The target was a GIY-YIG nuclease family protein from an archaeon.

Target sequence: MSEKKQKVERNYFRYTLKRGNKIVYFGITNNLKRRVSEHKQVGLKFTSMSKIGPAVSRQSALNWERSSKKKYKKSHKGELPEYSNR

Starting nanobody, numbered sequentially along the chain: QVQLVETGGGLVQPGGSLRLSCTASGFTVGNGDMTWYRQAPGKQRELVAVIHAGTSRANYTDSVRGRFTISRDNTKNMVYLQMNSLKPEDTAVYYCNVWDSDSWGQGTQVTVSS

A model of the two together, with the target as the first chain:
């Protein structure tokens, strides 16, 4: 049987929202421009959005988001950033 | 595969109410940030509301805050949008989705006209 290779699409960006130097959100999206606009439309207050490295697979971005939230909780008395869901 | 079926749209007078429903399959609505978007004629699809995974926390655009309520029922795998005090400016096709998905349903038409 011929070998089947499936290319994993790398179209997700990992990002943070910050207010000054404080992280207020960890997120992933396949469209940074739309997502920034959506955050502003629903009233999140932030001063910057920082992209984390290049685009990756959706699964890799999800793993990063989970790991980042877990790490943040360890250093913040079990709390997530202000706008991250629980 | 992700599938979304929106229902509950219709024609309503200004000041009226509608409740939109979204039936999801291929994923669990409680595990993702669920959204409602709308698209008016000649405009881009825009976010209206989001309800965050694992909570009842929701955020809304200014144009609908106080009038619309997003909710979900994890046992039925459904998401809702209760729309009150409807205005002609709310006329659009409404879509639900999990945030970041490009898999769109057909949407449900809401028309607010006297």
């Amino acid at each position: 049987m011929s070998e089947k290779k499936q290319k994993v699409e790398r179209n997700y960006f990992r990002y943070t929202l910050k207010r000054g130097n404080k992280i207020v959100y960890f997120g992933i999206t396949n469209n940074l421009k739309r997502r920034v606009s959506e955050h502003k439309q629903v009233g999140l207050k932030f001063t910057s959005m920082s992209k984390i490295g290049p685009a990756v697979s959706r699964q890799s971005a999800l793993n990063w988001e989970r790991s980042s939230k877990k790490k943040y909780k360890k250093s913040h008395k079990g709390e997530l950033p202000e706008y991250s869901n629980r | 595969q992700v599938q979304l079926v929106e229902t509950g749209g219709g024609l309503v007078q200004p000041g009226g109410s509608l409740r939109l429903s979204c039936t999801a399959s291929g994923f669990t609505v409680g595990n993702g940030d669920m959204t409602w978007y709308r698209q008016a004629p000649g405009k881009q699809r825009e976010l209206v509301a989001v309800i965050h995974a694992g909570t009842s926390r929701a955020n809304y655009t200014d144009s609908v805050r106080g009038r619309f309520t997003i909710s979900r029922d994890n046992t039925k795998n459904m998401v809702y949008l209760q729309m009150n005090s409807l205005k002609p400016e709310d006329t659009a096709v409404y879509y639900c989705n999990v945030w970041d998905s490009d898999s769109w349903g057909q949407g449900t038409q809401v028309t607010v006209s006297s």

All structures and binding effects here are model predictions, and experiments might show something different.

## Step 1: Positions 52 and 99

His52Ser + Trp99Tyr ranked far worse than the starting design, the first template. In CDR2, His52 had rested against the target's Asn85, while Trp99 in CDR3 lay against its helical Arg35 and His39 and hydrogen-bonded to Glu38. The variant, smaller at both positions, could not be placed reliably.

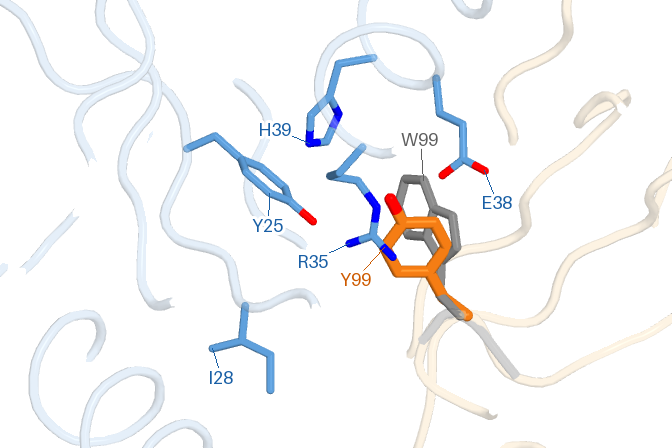
Trp99Tyr overlaid on the earlier pose near target Arg35, Glu38 and His39, with the old side chain gray, the new one orange and target residues blue. Dashes in these pictures mark polar contacts in a single prediction; the text counts only contacts that most of the models share.

## Step 2: Positions 55 and 100

With Thr55Ile + Asp100Leu, predicted binding was far weaker. Thr55 in CDR2 had touched the target's Arg86. Asp100 in CDR3 had formed a salt bridge with target Arg35 and hydrogen bonds to Tyr12, Thr29 and Asn30. Leucine cannot supply polar side-chain contacts, but with no dependable pose, neither replacement could be singled out.

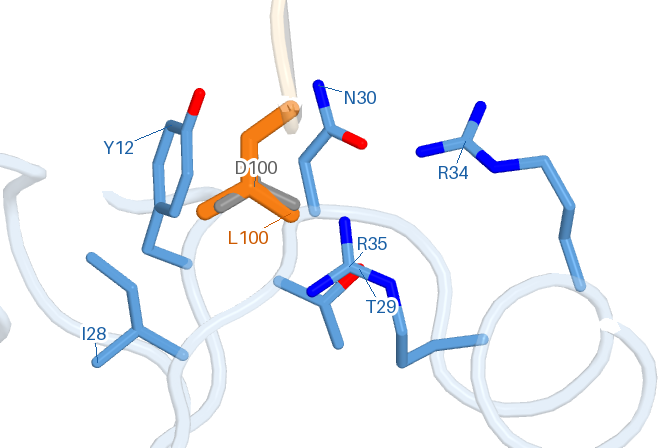
Asp100Leu overlaid on the earlier pose near target Tyr12, Thr29, Asn30 and Arg35.

## Step 3: Positions 33 and 99

Asp33Thr + Trp99Tyr was predicted to be harmful. The pair shortened the CDR1 side chain that had hydrogen-bonded to target Asn85 and shrank the ring lying on the target's helix. The new contacts were too uncertain to interpret.

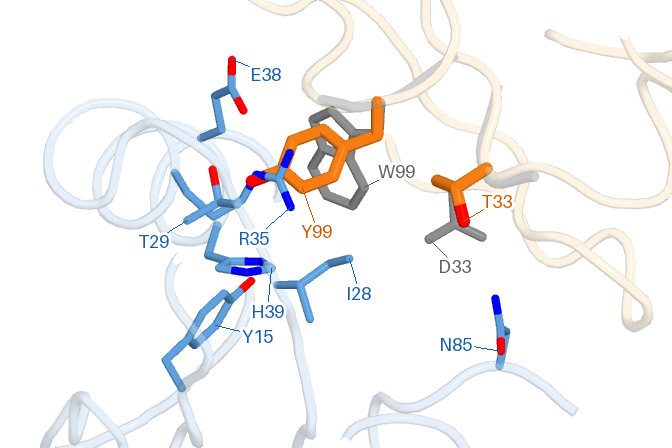
Asp33Thr + Trp99Tyr overlaid on the earlier pose near target Arg35, Glu38, His39 and Asn85.

## Step 4: Positions 33 and 100

Asp33Leu + Asp100Leu ranked worse. Hydrocarbon took the place of the carboxylates that had engaged the target's Asn85 and Arg35. Losing those polar contacts may have mattered, though no credible complex emerged to show it.

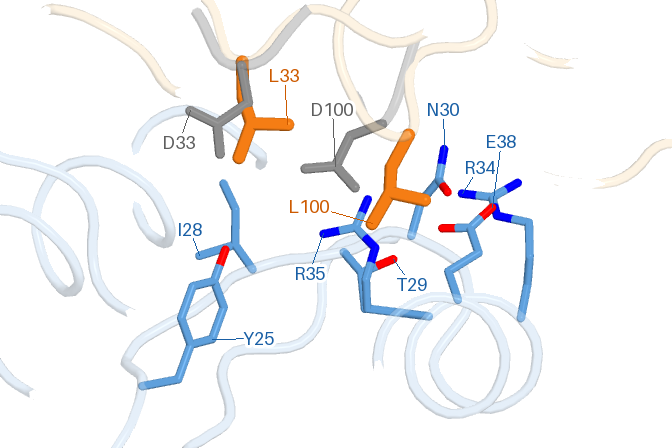
Asp33Leu + Asp100Leu overlaid on the earlier pose near target Thr29, Asn30 and Arg35.

## Step 5: Positions 54 and 100

Predicted binding weakened with Gly54Tyr + Asp100Asn. A bulky ring entered CDR2 where glycine had only grazed target Arg86, and position 100 gave up the charge that had paired with target Arg35. The binder's placement was uncertain, leaving the cause open.

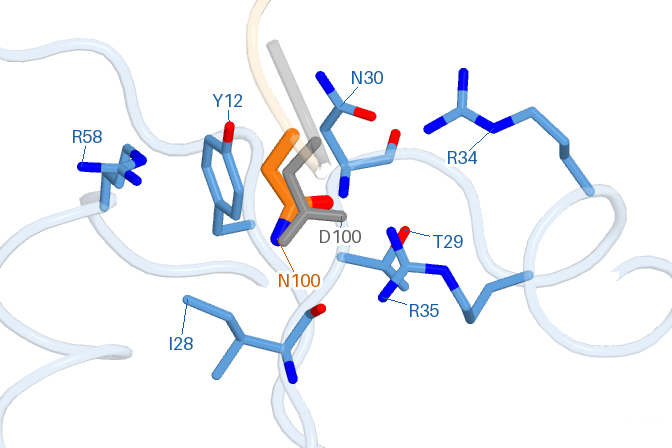
Asp100Asn overlaid on the earlier pose near target Tyr12, Thr29, Asn30 and Arg35.

## Step 6: Positions 99 and 100

Trp99Tyr + Asp100Ser also ranked worse, so the starting design remained the template. These CDR3 neighbors had both engaged target Arg35. A smaller ring and a short, neutral side chain plausibly offered it less, but there was no trustworthy pose to inspect.

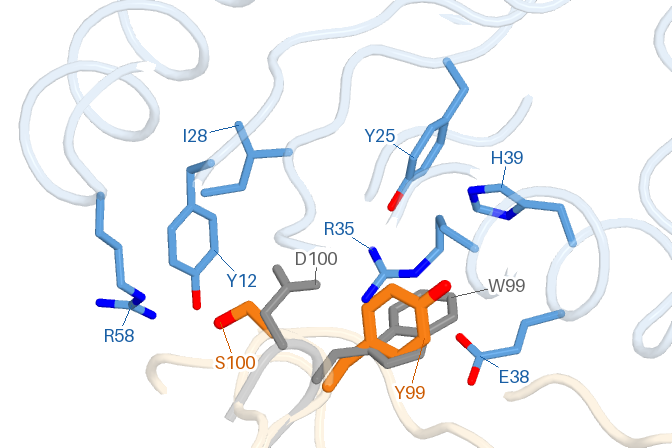
Trp99Tyr + Asp100Ser overlaid on the earlier pose near target Tyr12, Arg35, Glu38 and His39.

## Step 7: Positions 30 and 52

Gly30Tyr + His52Tyr gave stronger predicted binding and became the template. Position 30 in CDR1 made no lasting contact before or after. Position 52 left target Asn85 for Tyr25 and Tyr83, aromatic partners well suited to a tyrosine ring. New backbone hydrogen bonds also linked the binder's Trp99 to target Arg35 and its Asp100 to target Arg58. The contacts suggested Tyr52 as the main contributor, although it was not tested alone.

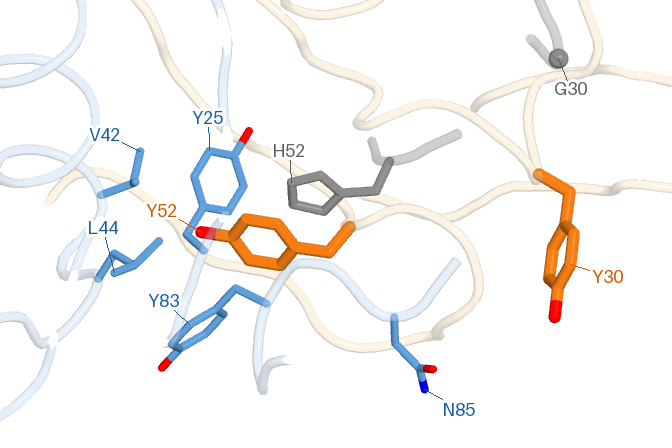
Gly30Tyr + His52Tyr with target Tyr25, Tyr83 and Asn85.

## Step 8: Positions 31 and 100

Asn31Asp + Asp100Asn was predicted to be very harmful. In the template, Asn31 of CDR1 hydrogen-bonded to target Arg86, and Asp100 now lay against target Ile28, salt-bridged to Arg58 but close to the like-charged Glu65. Neither new residue kept a stable contact. The binder shifted, lost the backbone bond from Trp99 to target Arg35, and brought its Asp33 near target Glu65.

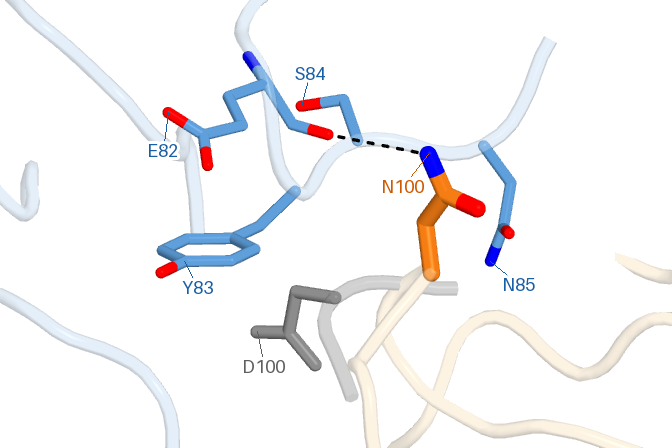
Asp100Asn, with the old binder overlaid on the new pose, near target Glu82, Tyr83, Ser84 and Asn85.

## Step 9: Position 54

Gly54Arg ranked worse. Glycine had just brushed the target's Asn85 and Arg86, whereas arginine pressed against Arg86. Repulsion between the positive charges probably outweighed the added packing.

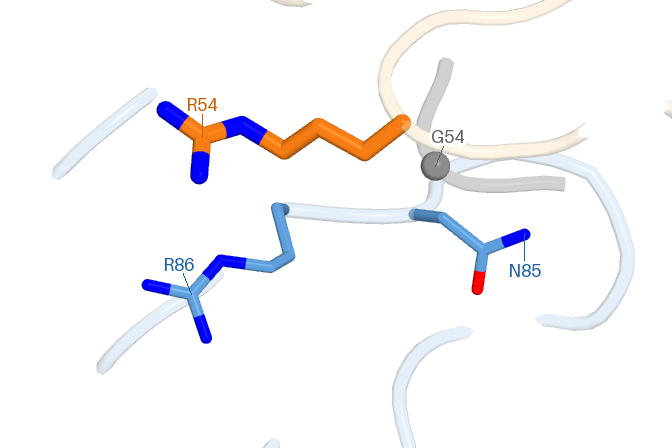
Gly54Arg beside target Asn85 and Arg86.

## Step 10: Position 57

Arg57Tyr weakened predicted binding. This CDR2 arginine had leaned on target Tyr83 and donated a hydrogen bond to the backbone of Glu82. Tyrosine kept the packing but lost the bond, which suggested that the long hydrogen-bond donor mattered.

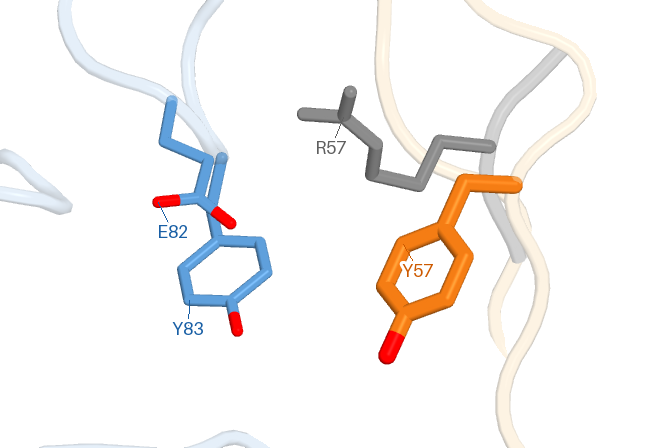
Arg57Tyr beside target Glu82 and Tyr83.

## Step 11: Positions 53 and 100

Ala53Ser + Asp100Gln was predicted to be helpful, and both replacements entered the template. Ala53 in CDR2 had touched target Arg86, while serine hydrogen-bonded to the backbone of target Asn85. Gln100 gave up the salt bridge with target Arg58 but kept the backbone bond to it and the contact with Ile28. Longer and neutral, it also reached Leu62 and hydrogen-bonded to Glu65, where aspartate had faced a like charge.

The gain could not be divided between the replacements. It came even though the binder's Trp99 lost its hydrogen bonds to target Arg35 and Glu38, and its Asp33 approached target Glu65.

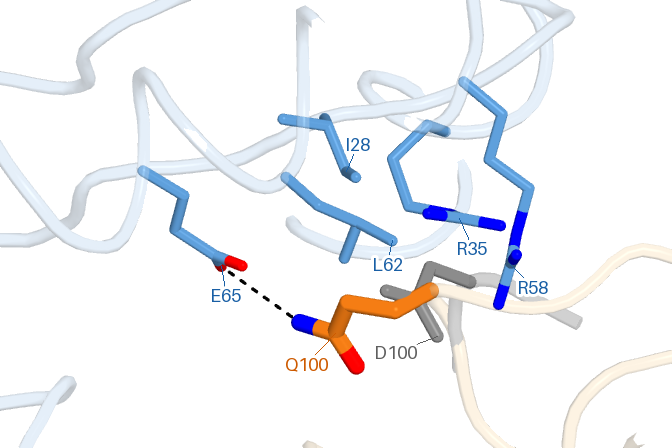
Asp100Gln among target Ile28, Arg58, Leu62 and Glu65.

## Step 12: Positions 33 and 53

Asp33Tyr + Ser53His ranked far worse. Despite the nearby negative charge of target Glu65, Asp33 had packed against and hydrogen-bonded to target Tyr25, while Ser53 held the Asn85 backbone. The larger rings may have crowded these sites, but the variant had no reliable pose.

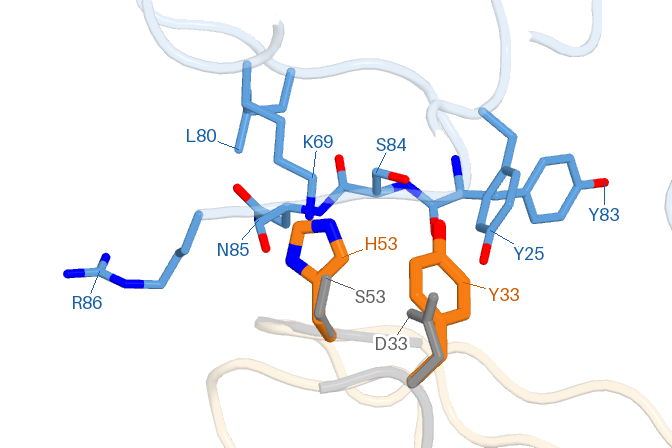
Asp33Tyr + Ser53His overlaid on the earlier pose near target Tyr25, Tyr83 and Asn85.

## Step 13: Positions 53 and 99

For Ser53His + Trp99Asp, predicted binding was much weaker. A ring displaced the small serine beside target Asn85, and a short acid displaced the tryptophan spanning target Tyr25, Arg35 and His39. Either could have been responsible, and the new contacts remained unresolved.

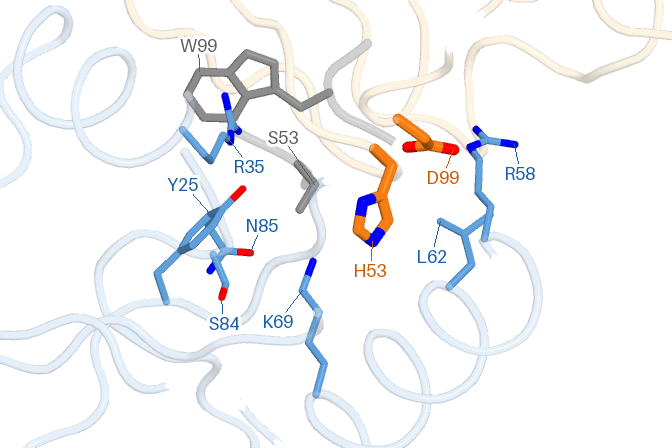
Ser53His + Trp99Asp near target Tyr25, Arg35 and Asn85.

## Step 14: Position 30

Tyr30Asn was predicted to be harmless, ranking about level with the template, which kept its tyrosine. Tyr30 had by now settled against target Arg86, which asparagine only skimmed. That packing apparently contributed little.

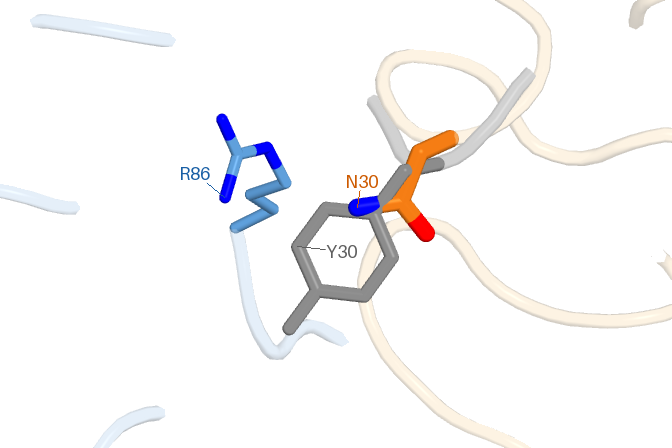
Tyr30Asn beside target Arg86.

## Step 15: Position 100

Gln100Ala ranked far worse. The contacts with target Ile28, Arg58, Leu62 and Glu65 gave way to a backbone hydrogen bond to Tyr12. The binder's Asp33, Tyr52 and Ser53 also lost contacts with target Tyr25, Leu44 and Asn85, respectively. Glutamine's reach and amide therefore seemed to steady the wider interface.

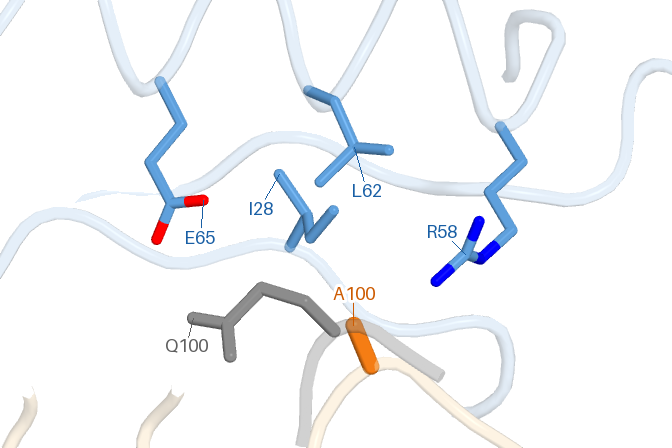
Gln100Ala near target Ile28, Arg58, Leu62 and Glu65.

## Step 16: Position 99

On its own, Trp99Tyr made predicted binding far weaker. Tryptophan had covered target Tyr25, Arg35 and His39, whereas tyrosine made only glancing contacts around Tyr12 and Ile28. The binder moved, separating its Tyr30, Asp33 and Tyr52 from target Arg86, Tyr25 and Tyr83, respectively. The broad indole ring appeared to anchor the pose, consistent with the poor showing of every variant lacking it.

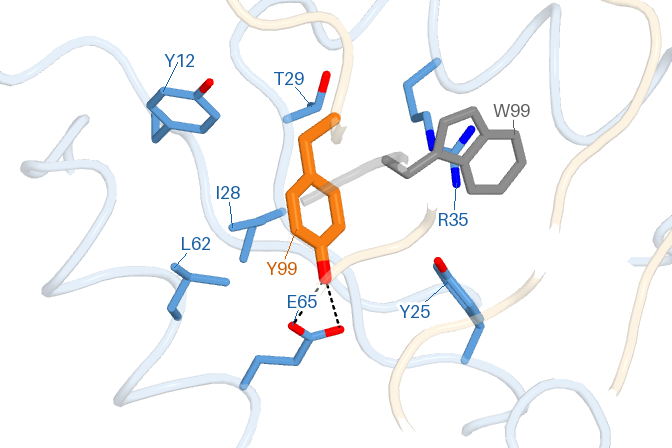
Trp99Tyr near target Tyr12, Tyr25, Ile28 and Arg35.

## Step 17: Positions 52 and 59

Tyr52Ala + Asn59Asp was predicted to be severely harmful. It removed the ring nestled among target Tyr25, Leu44 and Tyr83 and charged the CDR2 residue touching target Val42. Both changes seemed ill suited to this largely nonpolar patch, though no convincing pose was available to separate them.

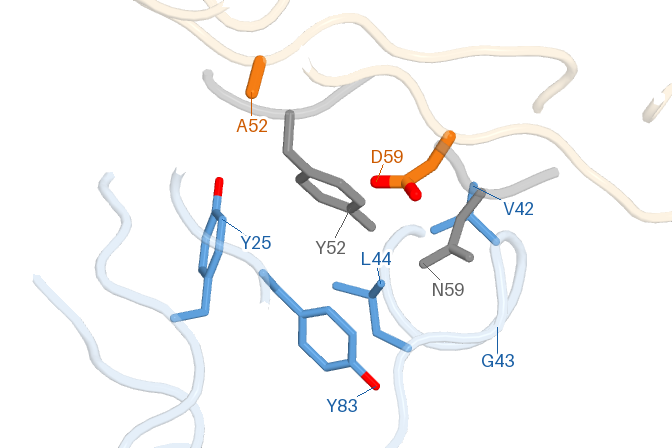
Tyr52Ala + Asn59Asp near target Tyr25, Val42, Leu44 and Tyr83.

## Step 18: Position 59

Asn59Leu ranked better and was carried forward. Asparagine had touched target Val42, and leucine extended that contact to Leu44 and Tyr83, probably because its hydrophobic side chain matched the patch. In CDR3, the binder's Asp102 also gained packing and a hydrogen bond with target Tyr12.

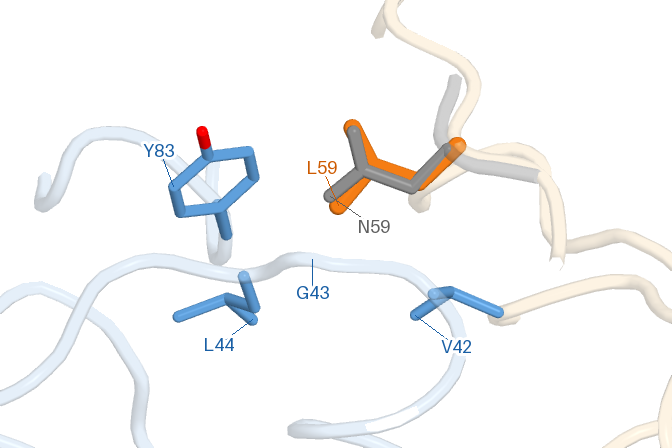
Asn59Leu against target Val42, Leu44 and Tyr83.

## The resulting design

The best design overall carried Gly30Tyr + His52Tyr + Ala53Ser + Asn59Leu + Asp100Gln. It ranked far better than the start, with a confidently predicted interface.

Final sequence: QVQLVETGGGLVQPGGSLRLSCTASGFTVYNGDMTWYRQAPGKQRELVAVIYSGTSRALYTDSVRGRFTISRDNTKNMVYLQMNSLKPEDTAVYYCNVWQSDSWGQGTQVTVSS

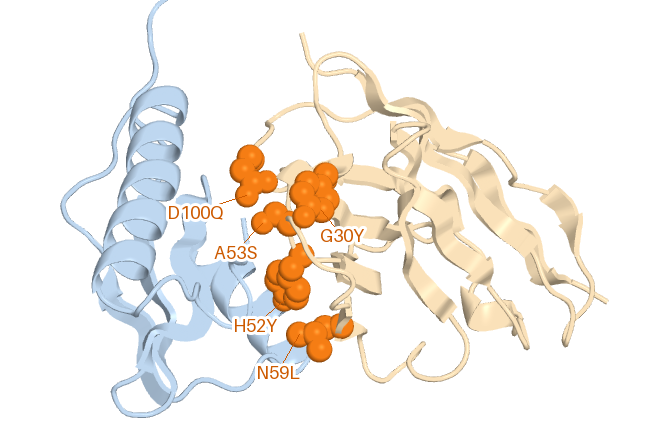
The whole final complex, with the target pale blue, the binder pale orange and side chains differing from the start as orange spheres.

## What the predictions favor

In CDR3, the predictions favor tryptophan at binder position 99, across target Tyr25, Arg35 and His39. At position 100 they favor a long, neutral, polar side chain such as glutamine, which reaches target Ile28 and Leu62 and bonds to Glu65.

In CDR2, they favor aromatic Tyr52 and hydrophobic Leu59 over the target patch of Tyr25, Val42, Leu44 and Tyr83, with Arg57 alongside to bond to target Glu82. Position 53 probably suits a small residue, though it was never changed alone.

Supporting hydrogen bonds run from the binder's Asn31, Asp33 and Asp102 to target Arg86, Tyr25 and Tyr12, respectively. Framework residues Tyr37, Leu47 and Thr61 meet the target helix at Glu38, Gln41 and Val42, but were not varied. Binder position 30 accepts tyrosine or asparagine about equally.

The predictions argue against shrinking binder positions 99 or 100, giving up the hydrogen bond at 57, or placing a positive charge at 54 beside target Arg86. Less certainly, since these came only in pairs, they disfavor a small residue at 52, an acid at 59, and bulky rings at 33 or 53.